Mutations in a minibinder against a B3 domain protein

The target is a B3 domain-containing protein of the At2g33720 family, from Phaseoleae: MTTMNPQNVQENLETTEQEDDSDPETLESQAGPWKIKKKLQIFDLNKRLLVLKRQAERFVLPVLEASDDEIEKGYEVDIWDVDTKTTHSLIFQKRSKSYVFTGNWNEDFCKRRDLKLYDTVGLYWDPSNKCFDFSVLEVRKDRV

The starting binder: SERRRLLRLYRYYRRKLRRRLAGGAGDEDADYEEIEAEEIEEARNSSNDELRDVLRLLRRLIRAA

Structure prediction before any mutation:
Amino acid sequence: MTTMNPQNVQENLETTEQEDDSDPETLESQAGPWKIKKKLQIFDLNKRLLVLKRQAERFVLPVLEASDDEIEKGYEVDIWDVDTKTTHSLIFQKRSKSYVFTGNWNEDFCKRRDLKLYDTVGLYWDPSNKCFDFSVLEVRKDRV
Amino acid sequence: SERRRLLRLYRYYRRKLRRRLAGGAGDEDADYEEIEAEEIEEARNSSNDELRDVLRLLRRLIRAA
């Protein structure tokens, strides 16, 4: 019980002794910082990734220092793929009633990562690096 | 019109593929209806060439599923 000396609680490394019996698998990677999660649809396997309007307005527009005109014309954003540790660039654009990431989406993500229908990808803004981080959060069991 | 035909085929094949792949049941996403509504609206804003490209992919995936 010597480690139970309630001294400088900073030595209270009982918090260190985590059986790391992590909580029931809550899919922490999916519950982490990923503010935008998208289960890929067929058009997302082509030229652009469609982001729900609600998600774009909450998690993309507020972090970009871009005017409405710049977003309508297409605004270049940096993307950090946390899985492969590579940097890429996409264009974030508002179309008539939707928001998309376009540009090199097909080559740099769909083909490079071999993305398939109904895989789930995640994005979130990293203010320190001024980029969106990207990850493939879930791969469907019955991929086609 | 050609565009209306392409959009009708897109919705038909999209639904057909989802049914074929969702045969396991229980894979519904909580955001599914919101996703579907925005995807269909975006398809309405796509060019005919883009629709044809996606239709080719849909047919290929349906055959593979």

All structures and outcomes here are computational predictions, untested by experiment.

1. Q: The binder's Leu17 rests against target Leu117, its Glu38 contacts target Leu52 and hydrogen-bonds to the Lys53 backbone, and its Glu50 grazes target Phe43. What follows from mutating leucine 17 to isoleucine, glutamate 38 to aspartate and glutamate 50 to arginine? A: The modelled interface deteriorates sharply, so the starting design stays. The mutant cannot be placed reliably on the target, and no single mutation can be blamed.

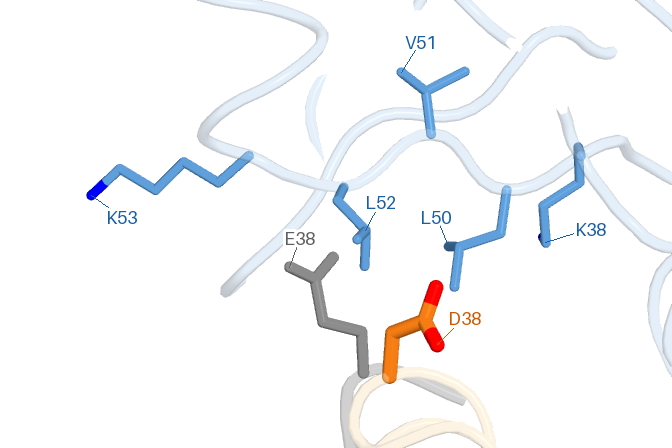
Glutamate 38 to aspartate, with the old side chain gray, the new one orange, and target residues including Leu52 and Lys53 blue. Only one of the repeated predictions is pictured each time, with dashes for its possible hydrogen bonds; the description keeps to bonds found in a majority of the models.

2. Q: Binder Glu34, in helix 2, touches target Leu52 and forms a salt bridge with target Arg54. How does glutamate 34 to tryptophan fare? A: It is expected to hurt greatly and is dropped. Tryptophan still touches Leu52, but both it and binder Asp31 lack the earlier bridges to Arg54, suggesting that charge pairing helps anchor this region.

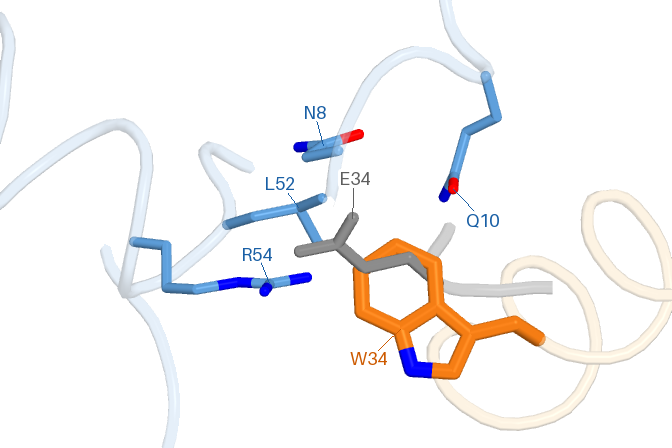
Glutamate 34 to tryptophan, with target Leu52 and Arg54.

3. Q: Binder Glu39 bridges to target Lys38 and Arg48, while binder Glu34 and Glu38 lie against target Leu52. What about glutamate 34 to aspartate, glutamate 38 to aspartate and glutamate 39 to asparagine together? A: The modelled interface deteriorates markedly, and none is kept. Binder Asp38 touches target Leu50 and Leu52, but positions 34 and 39 lose their salt bridges. The shorter side chains may lack reach.

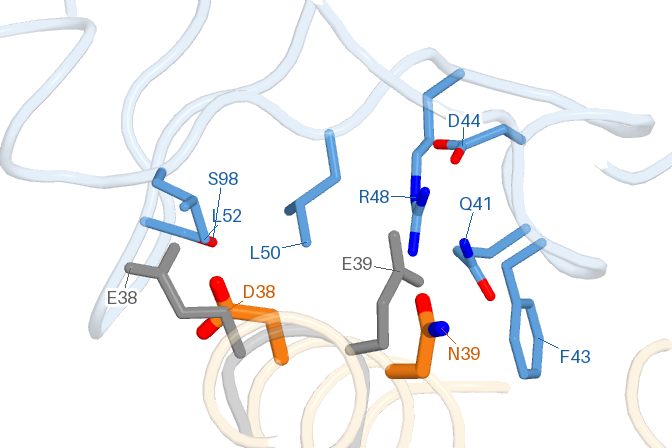
Glutamate 39 to asparagine and glutamate 38 to aspartate, with target Gln41, Leu50 and Leu52.

4. Q: In helix 1, binder Leu21 meets target Tyr118 and Val144. What does leucine 21 to arginine do? A: The prediction hardly changes, leaving the starting design in place. Arginine keeps Tyr118 and hydrogen-bonds to the target's Asp142 backbone, a gain perhaps offset by binder Glu38 losing its backbone bond.

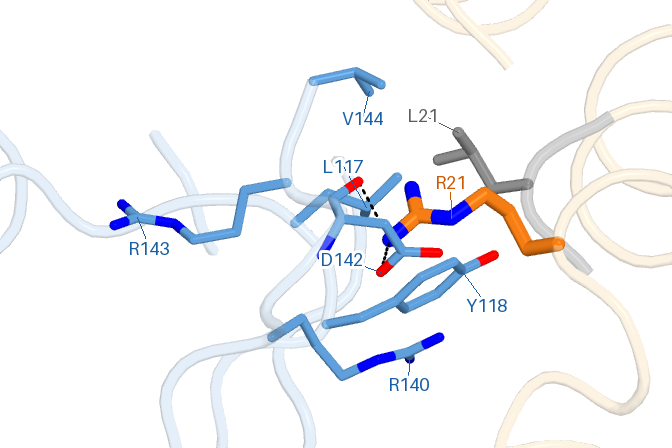
Leucine 21 to arginine, with target Tyr118 and Asp142.

5. Q: Binder Tyr10, also in helix 1, leans on target Phe43. What comes of tyrosine 10 to phenylalanine? A: The modelled interface improves, making this the best design so far. The ring now contacts target Ile42 as well, and binder Glu39 gains hydrogen bonds to the target backbone there. Removing the hydroxyl probably suits this nonpolar patch.

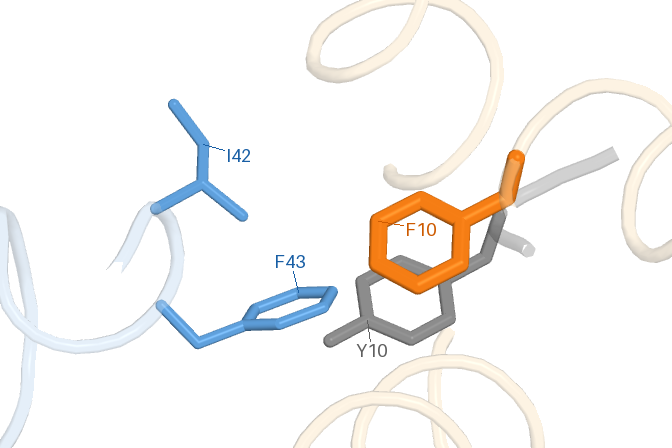
Tyrosine 10 to phenylalanine, with target Ile42 and Phe43.

6. Q: Binder Glu38 now sits against target Leu50. How does glutamate 38 to glutamine compare? A: It is expected to help and is carried forward. Glutamine touches target Leu50 and Leu52 and hydrogen-bonds to the Val51 backbone. Its amide keeps glutamate's length, carries no charge and can donate hydrogen bonds, which likely suits these surroundings.

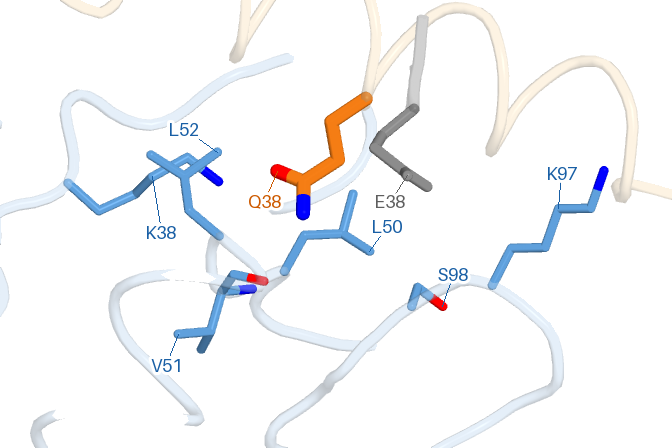
Glutamate 38 to glutamine, with target Leu50, Val51 and Leu52.

7. Q: In helix 3, binder Leu57 contacts target Ile42. What is the effect of leucine 57 to methionine? A: The modelled interface holds steady, and leucine stays. Methionine also touches Ile42, apparently an even exchange of hydrophobic side chains.

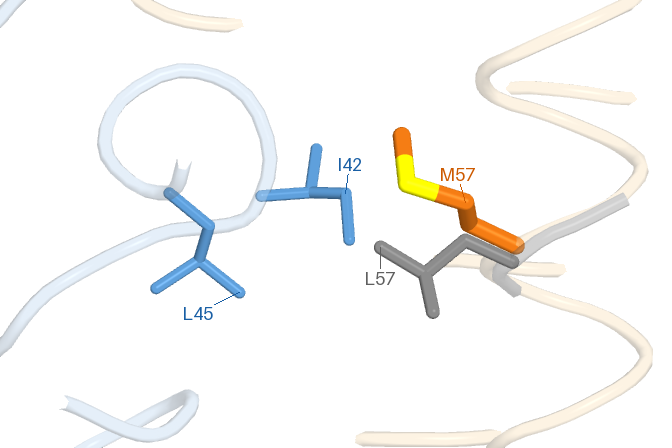
Leucine 57 to methionine, with target Ile42 and Leu45.

8. Q: Binder Arg18, in helix 1, only brushes target Tyr118. What happens with arginine 18 to tryptophan? A: The mutant is about level with the best design so far and is set aside. Trp18 lies against target Lys39 and Tyr118 and hydrogen-bonds to the latter through its own backbone. Binder Glu39 loses its bond to target Ile42, possibly cancelling the gain.

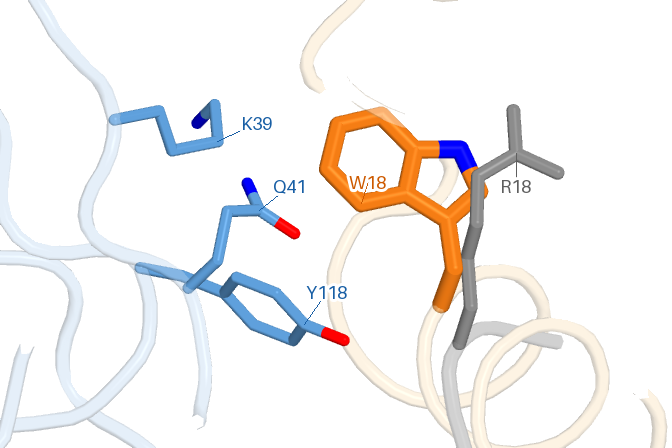
Arginine 18 to tryptophan, with target Lys39 and Tyr118.

9. Q: Binder Val54, in helix 3, nestles against target Ile42 and Phe43. How does valine 54 to histidine turn out? A: The modelled interface deteriorates, so valine remains. Histidine touches the same pair, but the binder shifts and loses polar links, including that from its Gln38 to target Val51. A larger, polar ring probably fits poorly here.

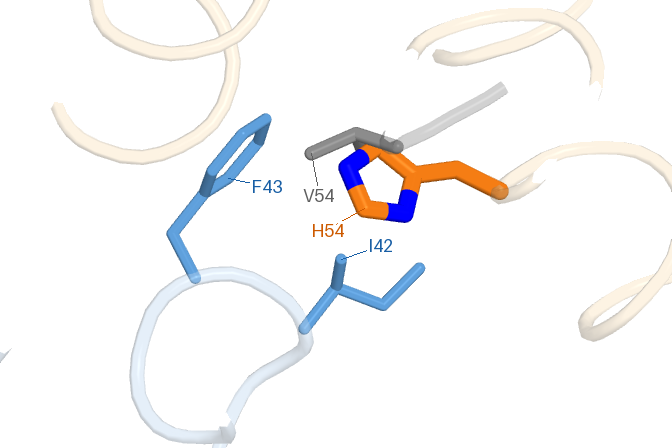
Valine 54 to histidine, with target Ile42 and Phe43.

10. Q: One turn along, binder Leu57 touches target Ile42. What about leucine 57 to histidine? A: Little change is expected, and the mutation is not adopted. Histidine maintains the contact, suggesting that this position is more forgiving than position 54.

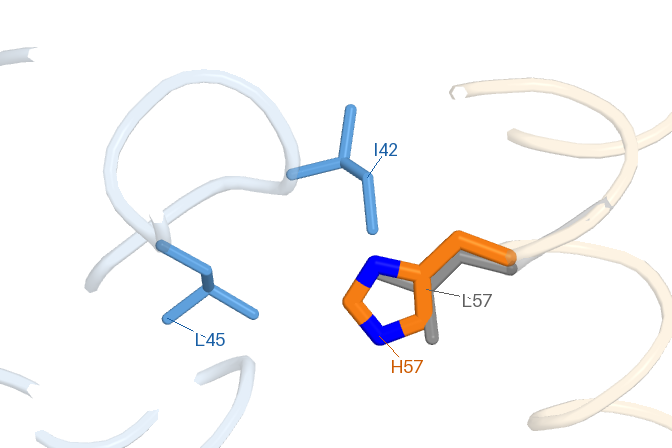
Leucine 57 to histidine, with target Ile42 and Leu45.

11. Q: The binder's loop residue Glu28 has no lasting target contact, its Gln38 bonds to target Val51, and its Glu42 bridges to target Arg48 and Arg95. What results from glutamate 28 to aspartate, glutamine 38 to aspartate and glutamate 42 to glutamine? A: The combination is expected to hurt severely and is discarded. The binder moves, and although its Asp38 pairs with target Arg48, the Val51 bond and position 42's salt bridges disappear. Either loss could contribute.

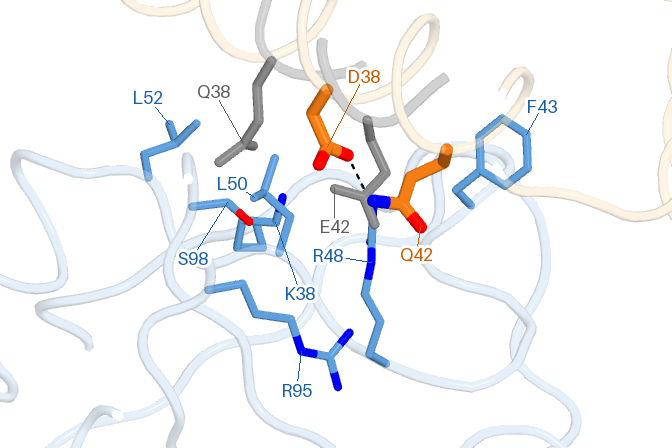
Glutamate 42 to glutamine and glutamine 38 to aspartate, with target Arg48, Leu50 and Arg95.

12. Q: Binder Leu21 touches target Tyr118. In the binder's loops, Gly24 has no regular partner and Ser46 skims target Phe43. What follows from leucine 21 to methionine, glycine 24 to valine and serine 46 to valine? A: The modelled interface improves, and all three join the best design so far. Met21 adds target Arg140, while Val46 settles against Phe43. Val24 contacts target Arg140, Lys141 and Arg143, and its backbone hydrogen-bonds to target Lys39. Broader packing is a plausible reason, though the contributions cannot be separated.

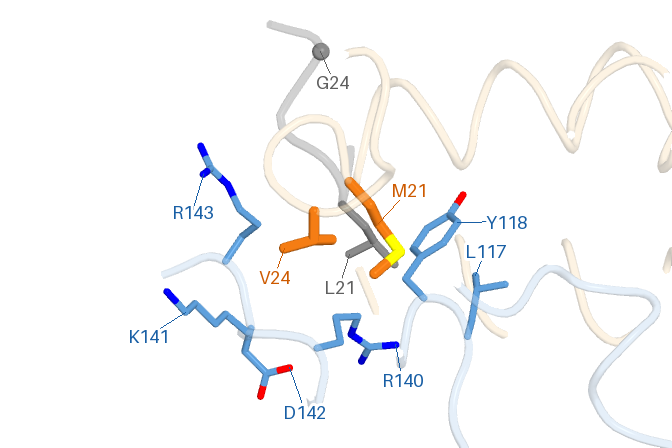
Leucine 21 to methionine and glycine 24 to valine, with target Tyr118, Arg140, Lys141 and Arg143.

13. Q: Binder Glu39 now touches the target's Gln41 and Phe43, bonds to its Ile42 backbone and lies near its similarly charged Asp44. What does glutamate 39 to glutamine do? A: The prediction is much the same, so glutamate stays. Glutamine keeps both contacts and bonds to the Phe43 backbone instead. The charge repulsion seems to cost little.

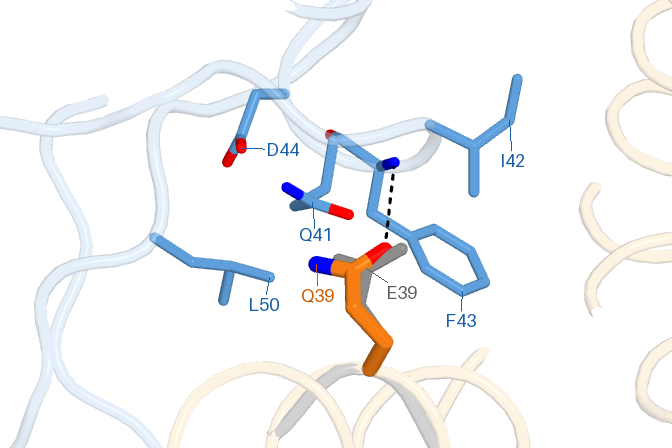
Glutamate 39 to glutamine, with target Gln41, Phe43 and Asp44.

14. Q: From those same contacts, how does glutamate 39 to tyrosine fare? A: It is expected to hurt and is left out. Tyrosine hydrogen-bonds to target Lys38 and Asp44 and reaches target Leu50, but binder Ile35 loses Lys38 and binder Gln38 loses Leu50. The bulky ring may crowd out its neighbours.

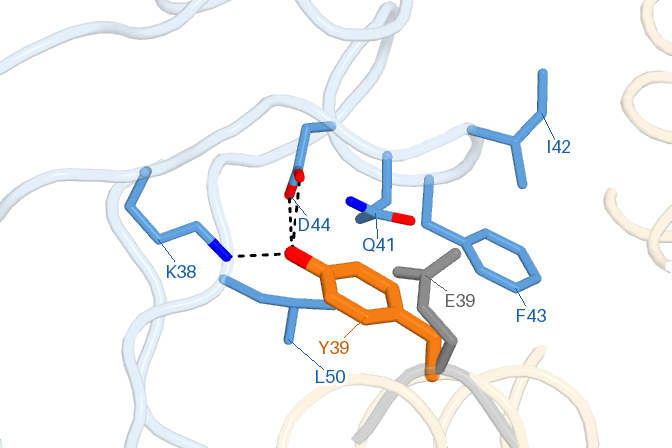
Glutamate 39 to tyrosine, with target Lys38, Asp44 and Leu50.

15. Q: Again at the site beside target Gln41 and Phe43, what about glutamate 39 to methionine? A: The modelled interface is essentially unchanged, and glutamate is retained. Methionine touches both without any hydrogen bond, so a flexible fit may matter more than polarity.

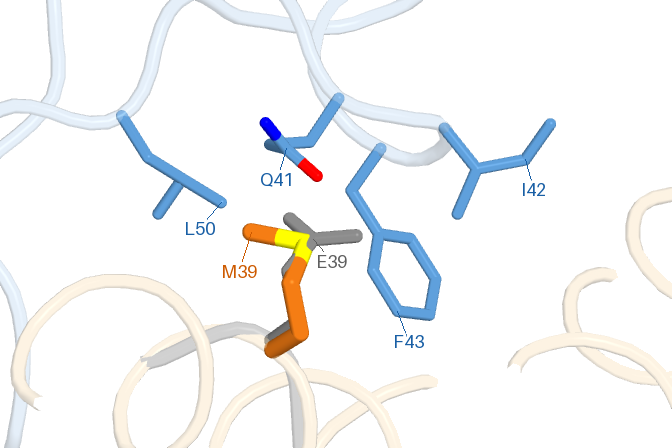
Glutamate 39 to methionine, with target Gln41 and Phe43.

16. Q: Binder Leu57 still rests on target Ile42. What comes of leucine 57 to tryptophan? A: It is expected to make little difference and is not kept. Tryptophan also reaches target Leu45, but losses elsewhere, including binder Leu17's contact with target Leu117, may balance that.

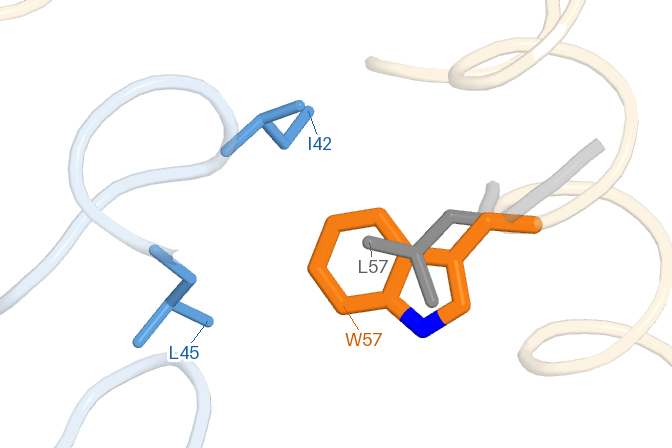
Leucine 57 to tryptophan, with target Ile42 and Leu45.

The best design overall is mutant 12, carrying Phe10, Met21, Val24, Gln38 and Val46. Its interface is confidently modelled and greatly improved over the start.

Its sequence: SERRRLLRLFRYYRRKLRRRMAGVAGDEDADYEEIEAQEIEEARNVSNDELRDVLRLLRRLIRAA

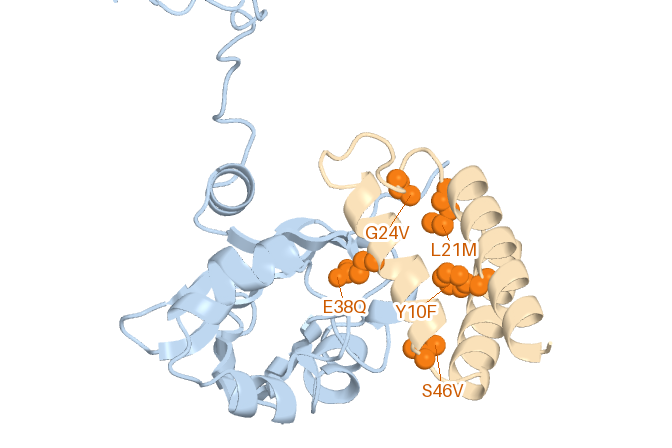
The final complex, with the target pale blue, the binder pale orange and side chains that differ from the start as orange spheres.

The predictions favor a binder that covers target Ile42 and Phe43 with nonpolar side chains: phenylalanine at 10 and compact valine at 54, alongside Ala43 and Leu58. They favor glutamine at 38, against the target's Leu50 to Leu52 stretch, and retaining glutamates at 34 and 42 to pair with target Arg54 and Arg48. Binder Arg14 and Leu17 meet target Gln41 and Leu117, while binder Met21, Val24 and Val46 are expected to help as a group.

Binder position 57 tolerates varied side chains, and position 39 accepts flexible glutamate, glutamine or methionine. The predictions argue against tryptophan at 34, tyrosine at 39 and histidine at 54. Aspartate at 38 also merits caution: every mutant containing it fares far worse, though always in the company of other mutations.